# Shaping a minibinder against a Flavobacterium response regulator receiver domain-containing protein

Target sequence: MNKNFIVVDDDSVNNLICRKVIKLVFPEADVLTFTNPEKALLFIKSIYTYSPGKTTIVLLDINMPILSGWDFLEEFEGFDTDVKERLKIYMLSSSTDQLDKDRANENKNVRGYIEKPLCKDSIAKIVF

Starting binder, 64 residues: PSIARAIWDYIKATSSSEENGGKITPEALEELREIIAFLKRWNEELGSPLLKKVIDELEEYANQ

In silico complex, binder last:
Amino acid sequence: MNKNFIVVDDDSVNNLICRKVIKLVFPEADVLTFTNPEKALLFIKSIYTYSPGKTTIVLLDINMPILSGWDFLEEFEGFDTDVKERLKIYMLSSSTDQLDKDRANENKNVRGYIEKPLCKDSIAKIVF
Amino acid sequence: PSIARAIWDYIKATSSSEENGGKITPEALEELREIIAFLKRWNEELGSPLLKKVIDELEEYANQ
């Protein structure tokens, strides 16, 4: 069964980098990228409510204009529990700020924190 | 409204369609095609009739 990834980052170059790195580790992975976090939220709510079974890894950038990664998590919290359980969110950041890391660790929907740029070692450690 | 219509309407609403005379931008169309491809590969494993219907409707939007 192919592994599903969603990448949410307003920087299209980073989305491309993430896709390439993910495919290097998981060549058969299916990767969908969004530069608009609101589109990503709509897609997840619309599709995952009605599509059973498959766990998806979300790589979520923190610093996005208008709707940040933290704002994304706040809206995601309101989704159905079965949807939230199937989406494993990892925060992406170029920040080494311990406050951001602590905030990520305190969010029950966040599975981890990954520093940019994404590397093969970080992807290889993701637990499905 | 159907799931496919909701996705399509949102893509249109958040794309810069005014600059393109109200037509879907090439970037929005590529975004739609990536969604379709993702759902197709997922549904090859699932065989969901609901997801197939969503995919078929999205393909119609991509081809107009």

The target site has a nonpolar middle (Leu32, Leu42, Phe43, Ile47, Tyr48 and Tyr50) bordered by charged Asp30, Lys39 and Lys54. The binder faces it with three helices. Every structure and binding verdict here comes from computation rather than experiment.

Each step swaps binder residues in the baseline, the best design so far. The contact partners named belong to the target.

## Step 1

Problem: In helix 2, Glu31 forms a salt bridge with target Lys39, and Phe38 rests against Asn4, Asp30, Val31, Leu32 and Phe43. Is it true that Glu31 to Tyr with Phe38 to Asn would leave binding unaffected?

Solution: No, predicted binding drops sharply, and no reliable pose emerges. Losing both a charge pair and a large nonpolar contact probably explains it.

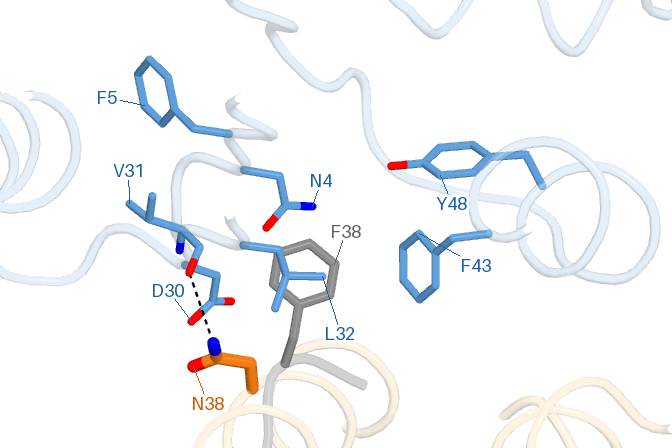
Phe38 to Asn near target Leu32 and Phe43, with the old side chain gray, the new one orange and target residues blue. Each close-up shows one of several predicted models, with close polar atoms joined by dashes; the text follows the consensus of the predictions, so the two can differ.

## Step 2

Problem: Thr14 in helix 1 hydrogen-bonds to target Lys39; Ile35 in helix 2 touches Leu32 and Phe43. Classify the effect of Thr14 to Asn with Ile35 to Arg on binding as increased, decreased or unchanged.

Solution: Greatly decreased, by prediction. The pose is uncertain, but charged arginine plausibly suits that nonpolar patch poorly.

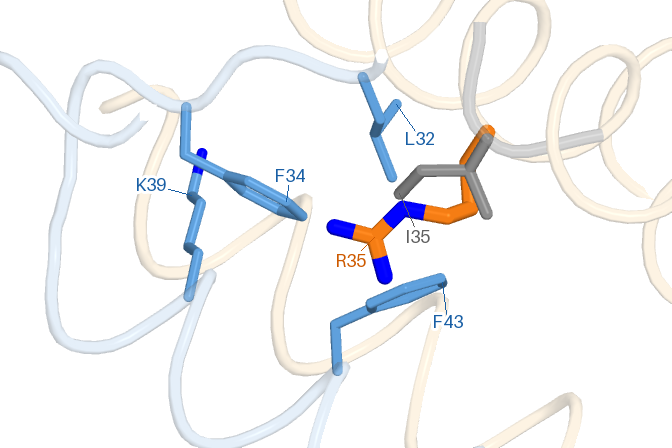
Ile35 to Arg, overlaid on the baseline pose, near target Leu32 and Phe43.

## Step 3

Problem: Ile3 in helix 1 meets target Ser46 and Tyr50, while Glu31 pairs with Lys39. Does Ile3 to Lys with Glu31 to Tyr weaken or strengthen the association?

Solution: It weakens the modelled association, leaving no dependable pose. Losing either the nonpolar side chain or the acid could be responsible.

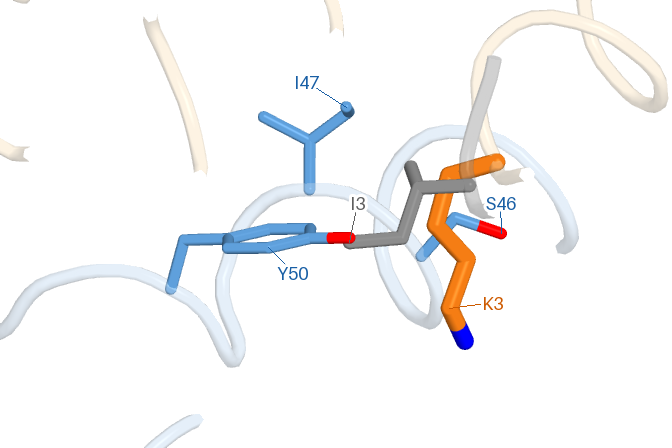
Ile3 to Lys near target Ser46 and Tyr50.

## Step 4

Problem: Phe38 covers target Leu32 and Phe43; Trp42, a turn along, touches Ile47, Tyr48, Ser51 and Lys54. Might Phe38 to Trp with Trp42 to Arg bind more poorly?

Solution: Yes, poorer binding is expected. With the pose unresolved, crowding at 38 and repulsion from target Lys54 are only possibilities.

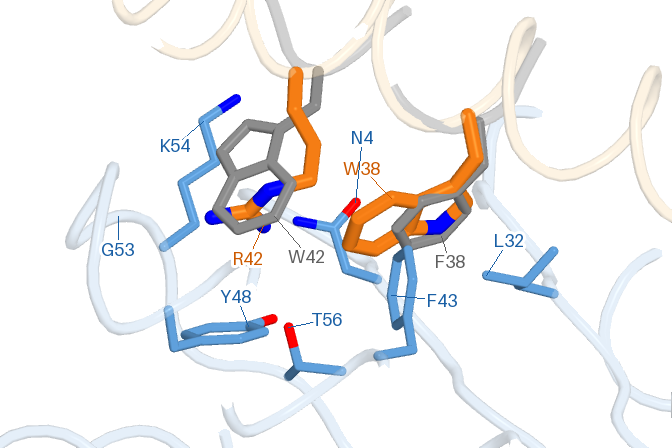
Phe38 to Trp and Trp42 to Arg near target Phe43, Tyr48 and Lys54.

## Step 5

Problem: Phe38 lies against target Leu32 and Phe43. Loop residue Glu45 touches target Met1, hydrogen-bonds to Asn2's backbone and pairs with Lys54. Briefly: Phe38 to Tyr plus Glu45 to Leu, and binding?

Solution: Predicted binding suffers, and placement is uncertain. Burying a hydroxyl or removing the salt bridge may be costly.

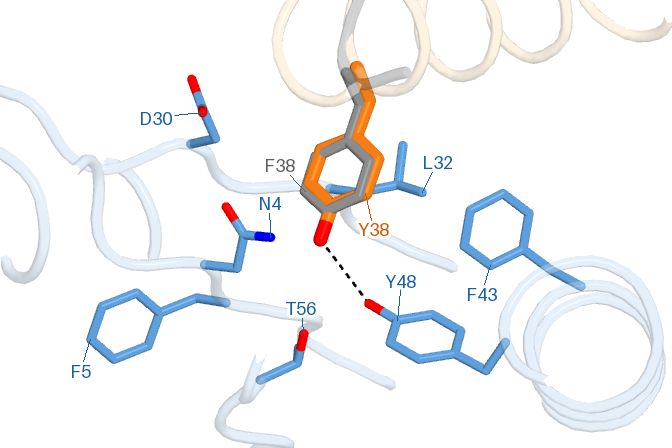
Phe38 to Tyr near target Leu32 and Phe43.

## Step 6

Problem: Glu31 pairs with target Lys39, and Trp42 leans on Ile47 and Tyr48. Could Glu31 to Asp with Trp42 to Tyr cost the binder some grip?

Solution: Yes, the predicted grip loosens. No trustworthy pose shows whether the shorter acid or the hydroxyl-bearing ring is to blame.

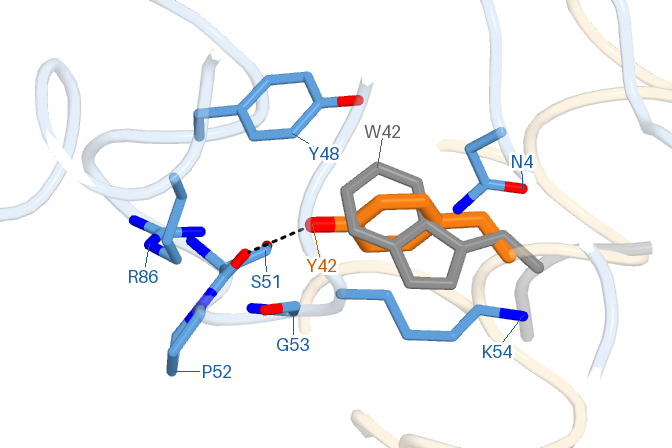
Trp42 to Tyr near target Tyr48 and Lys54.

## Step 7

Problem: Tyr10 in helix 1 hydrogen-bonds to target Glu38 and touches Lys39 and Leu42. Is it true that Tyr10 to Trp would leave binding unaffected?

Solution: Yes, predicted binding is essentially unaffected, and the starting design remains the baseline. Trp10 keeps target Lys39 and Leu42 but loses Glu38, suggesting that the hydrogen bond contributes little.

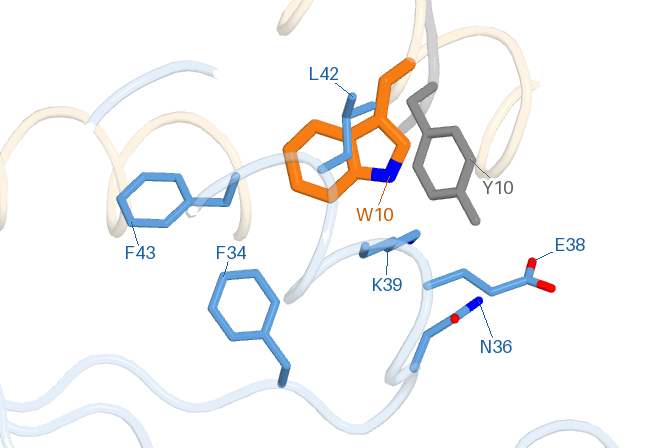
Tyr10 to Trp near target Glu38, Lys39 and Leu42.

## Step 8

Problem: Ser15 in helix 1 only grazes target Lys39. Classify the effect of Ser15 to Glu on binding as increased, decreased or unchanged.

Solution: Increased, by prediction, so this becomes the baseline. Glu15 forms a salt bridge with target Lys39, probably because it has the reach and charge that serine lacks.

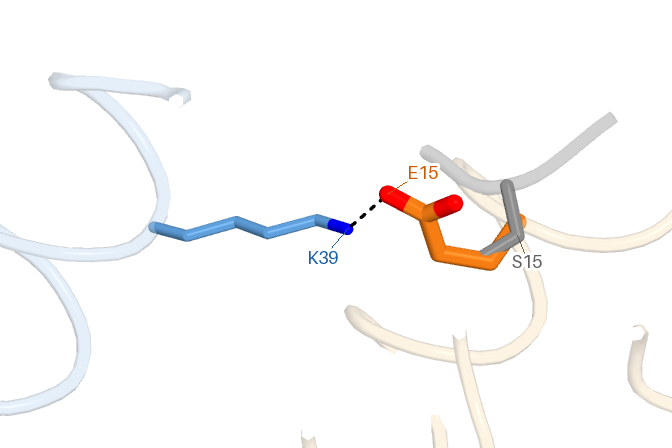
Ser15 to Glu beside target Lys39.

## Step 9

Problem: Glu31 pairs with target Lys39; Glu45 pairs with Lys54 but sits near like-charged Asp30. Does Glu31 to Asp with Glu45 to Lys weaken or strengthen the association?

Solution: It weakens the computed association, with no settled pose. Repulsion from target Lys54 may outweigh any relief near Asp30, though the shorter acid at 31 could contribute.

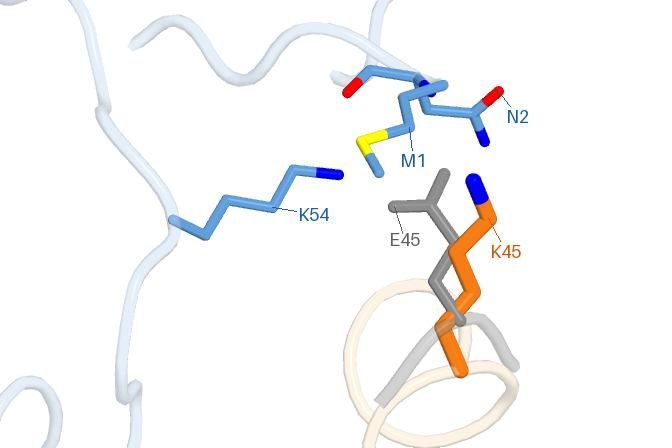
Glu45 to Lys near target Asn2 and Lys54.

## Step 10

Problem: Tyr10 touches target Glu38, Lys39 and Leu42; Trp42 meets Ile47, Tyr48 and Lys54; Glu45 pairs with Lys54. Might combining Tyr10 to Gly, Trp42 to Arg and Glu45 to Lys give poorer binding?

Solution: Yes, poorer binding is expected. Gly10 scarcely reaches the target, and Lys45 makes no lasting contact. Arg42 keeps target Tyr48 and hydrogen-bonds to Ser51, which apparently cannot repay the lost packing and salt bridge.

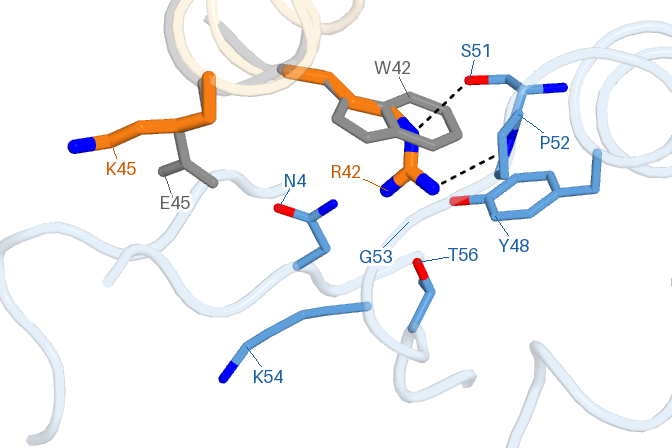
Trp42 to Arg and Glu45 to Lys near target Tyr48, Ser51 and Lys54.

## Step 11

Problem: Arg41 in helix 2 pairs with target Asp30, Trp42 meets Ile47 and Tyr48, and Glu45 engages Asn2 and Lys54. Briefly: Arg41 to His, Trp42 to Leu plus Glu45 to Asn, and binding?

Solution: Predicted binding is impaired. His41 hydrogen-bonds to target Asp30, the new leucine keeps only Tyr48, and Asn45 brushes Lys54. The lost salt bridges and ring likely outweigh a new contact between binder Leu51 and target Ile47.

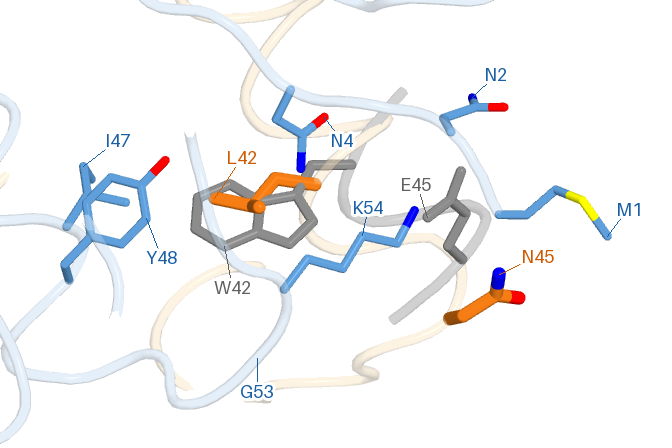
Trp42 to Leu and Glu45 to Asn near target Tyr48 and Lys54.

## Step 12

Problem: Ile3 touches target Ser46 and Tyr50; Trp42 meets Ile47, Tyr48 and Lys54; Val54 in helix 3 hardly reaches Ile47. Could Ile3 to Pro, Trp42 to Phe and Val54 to Ile together cost some grip?

Solution: No, the predicted grip tightens, and all three swaps join the baseline. Pro3 and Ile54 contact target Tyr50, and Phe42 meets Asn4, Tyr48, Ser51 and Lys54. Binder Leu51 gains target Ile47, while binder Phe38 loses Asn4. Better nonpolar fit seems likely, but no single swap can be credited.

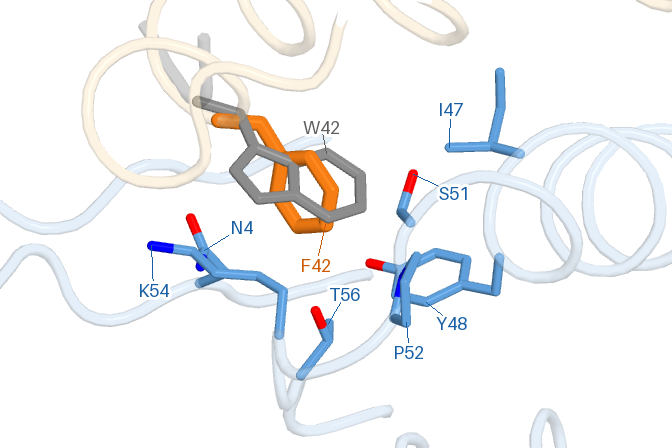
Trp42 to Phe near target Asn4, Tyr48 and Lys54.

## Step 13

Problem: Ala6 in helix 1 skims target Leu42, and Leu51 in helix 3 rests on Ile47. Is it true that Ala6 to Ser with Leu51 to Lys would leave binding unaffected?

Solution: No, predicted binding falls steeply, without a credible pose. Lysine may bury a charge against target Ile47 or disturb the binder's own packing.

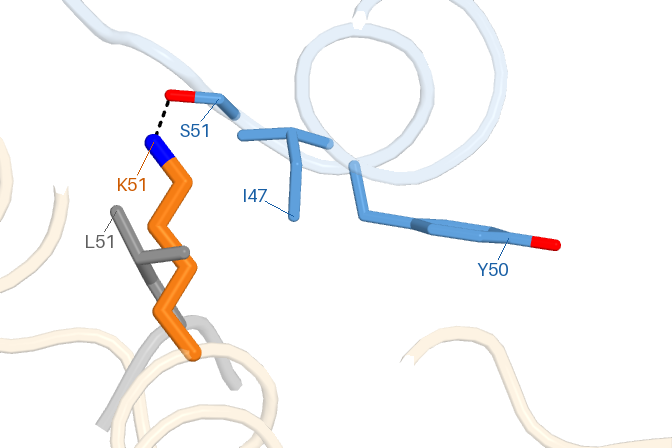
Leu51 to Lys near target Ile47 and Tyr50.

## Step 14

Problem: Phe38 touches target Asp30, Val31, Leu32 and Phe43; loop residue Leu46 touches Ser51 and Lys54. Classify the effect of Phe38 to Ile with Leu46 to Asn on binding as increased, decreased or unchanged.

Solution: Greatly decreased in the prediction, with placement unclear. Branched isoleucine may replace a flat ring poorly, and asparagine may forfeit the loop's packing.

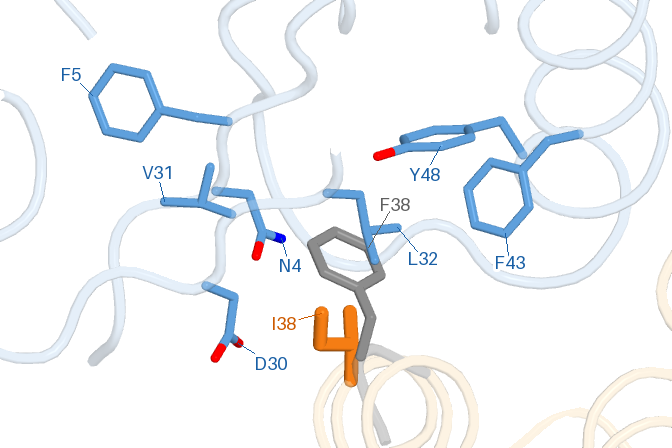
Phe38 to Ile near target Leu32 and Phe43.

## Step 15

Problem: Phe38 covers target Leu32 and Phe43, and Arg41 pairs with Asp30. Does Phe38 to Lys with Arg41 to Ser weaken or strengthen the association?

Solution: It greatly weakens the modelled association, and no firm pose results. A charge on the nonpolar patch probably compounds the missing salt bridge.

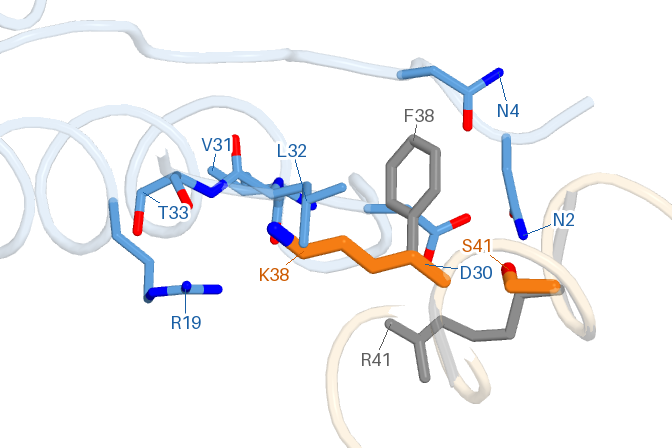
Phe38 to Lys and Arg41 to Ser, overlaid on the baseline pose, near target Asp30 and Leu32.

## Step 16

Problem: Tyr10 contacts target Glu38, Lys39 and Leu42; Glu45 engages Met1, Asn2 and Lys54. Might Tyr10 to Ala with Glu45 to Asp bind more poorly?

Solution: No, it is expected to bind better, and both swaps are kept. Each new side chain makes only glancing contact, while binder Arg41 gains a hydrogen bond to target Glu28's backbone, and binder Phe42's backbone gains one to Lys54. The local contacts do not explain the gain; helix 2 may settle differently.

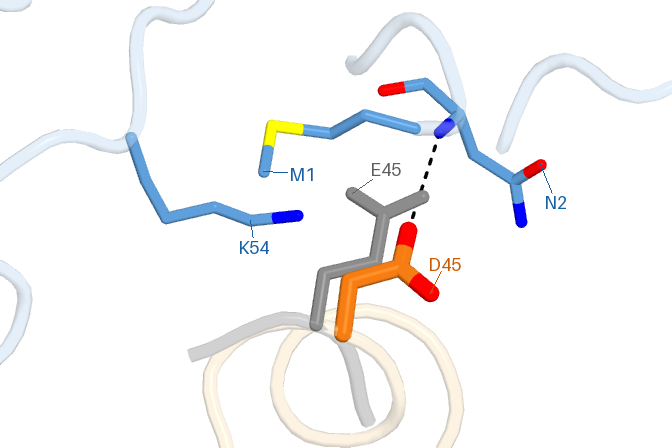
Glu45 to Asp near target Met1, Asn2 and Lys54.

## Step 17

Problem: Glu15 now has no stable target contact, and Leu50 in helix 3 touches target Tyr50. Briefly: Glu15 to Ser plus Leu50 to Ala, and binding?

Solution: Predicted binding improves, and both swaps are kept, undoing step 8. Ser15 also lacks a stable partner, and Ala50 still touches target Tyr50, so the contacts leave this gain unexplained.

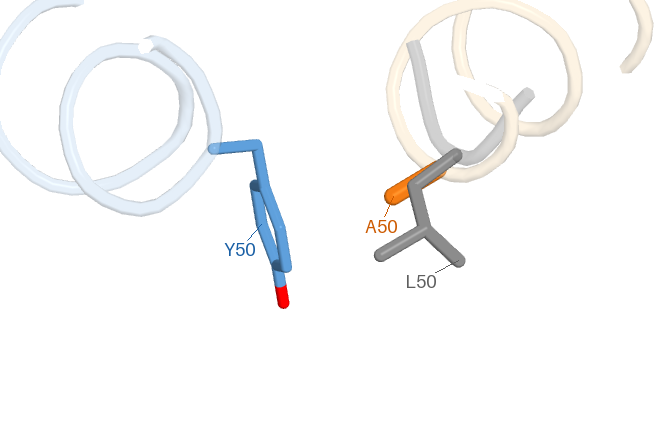
Leu50 to Ala beside target Tyr50.

## What this target wants

The best design overall comes from step 17: PSPARAIWDAIKATSSSEENGGKITPEALEELREIIAFLKRFNEDLGSPALKKIIDELEEYANQ

It differs from the start at Pro3, Ala10, Phe42, Asp45, Ala50 and Ile54, and is predicted to bind far better, with a confidently modelled interface.

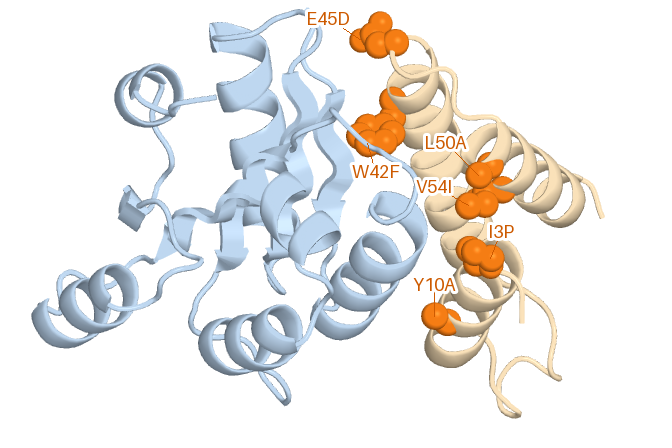
The final complex, with the target pale blue, the binder pale orange and side chains that differ from the start as orange spheres.

The predictions favor a nonpolar center. Binder Ile35 and Phe38 cover target Leu32 and Phe43, binder Ile7, Leu39, Leu51 and Ile54 surround target Ile47, and binder Phe42 sets its ring against target Tyr48. Small side chains suffice at binder positions 3, 10 and 50.

At the rim, they favor complementary charges: binder Glu31 with target Lys39, Arg41 with target Asp30, and Asp45 with target Lys54, all salt bridges in the final model.

They argue against replacing binder Phe38, placing positive charge at 35, 42 or 51, shortening or removing the acid at 31, and giving up the charges at 41 and 45. Each of these warnings is inferred from swaps made in combination.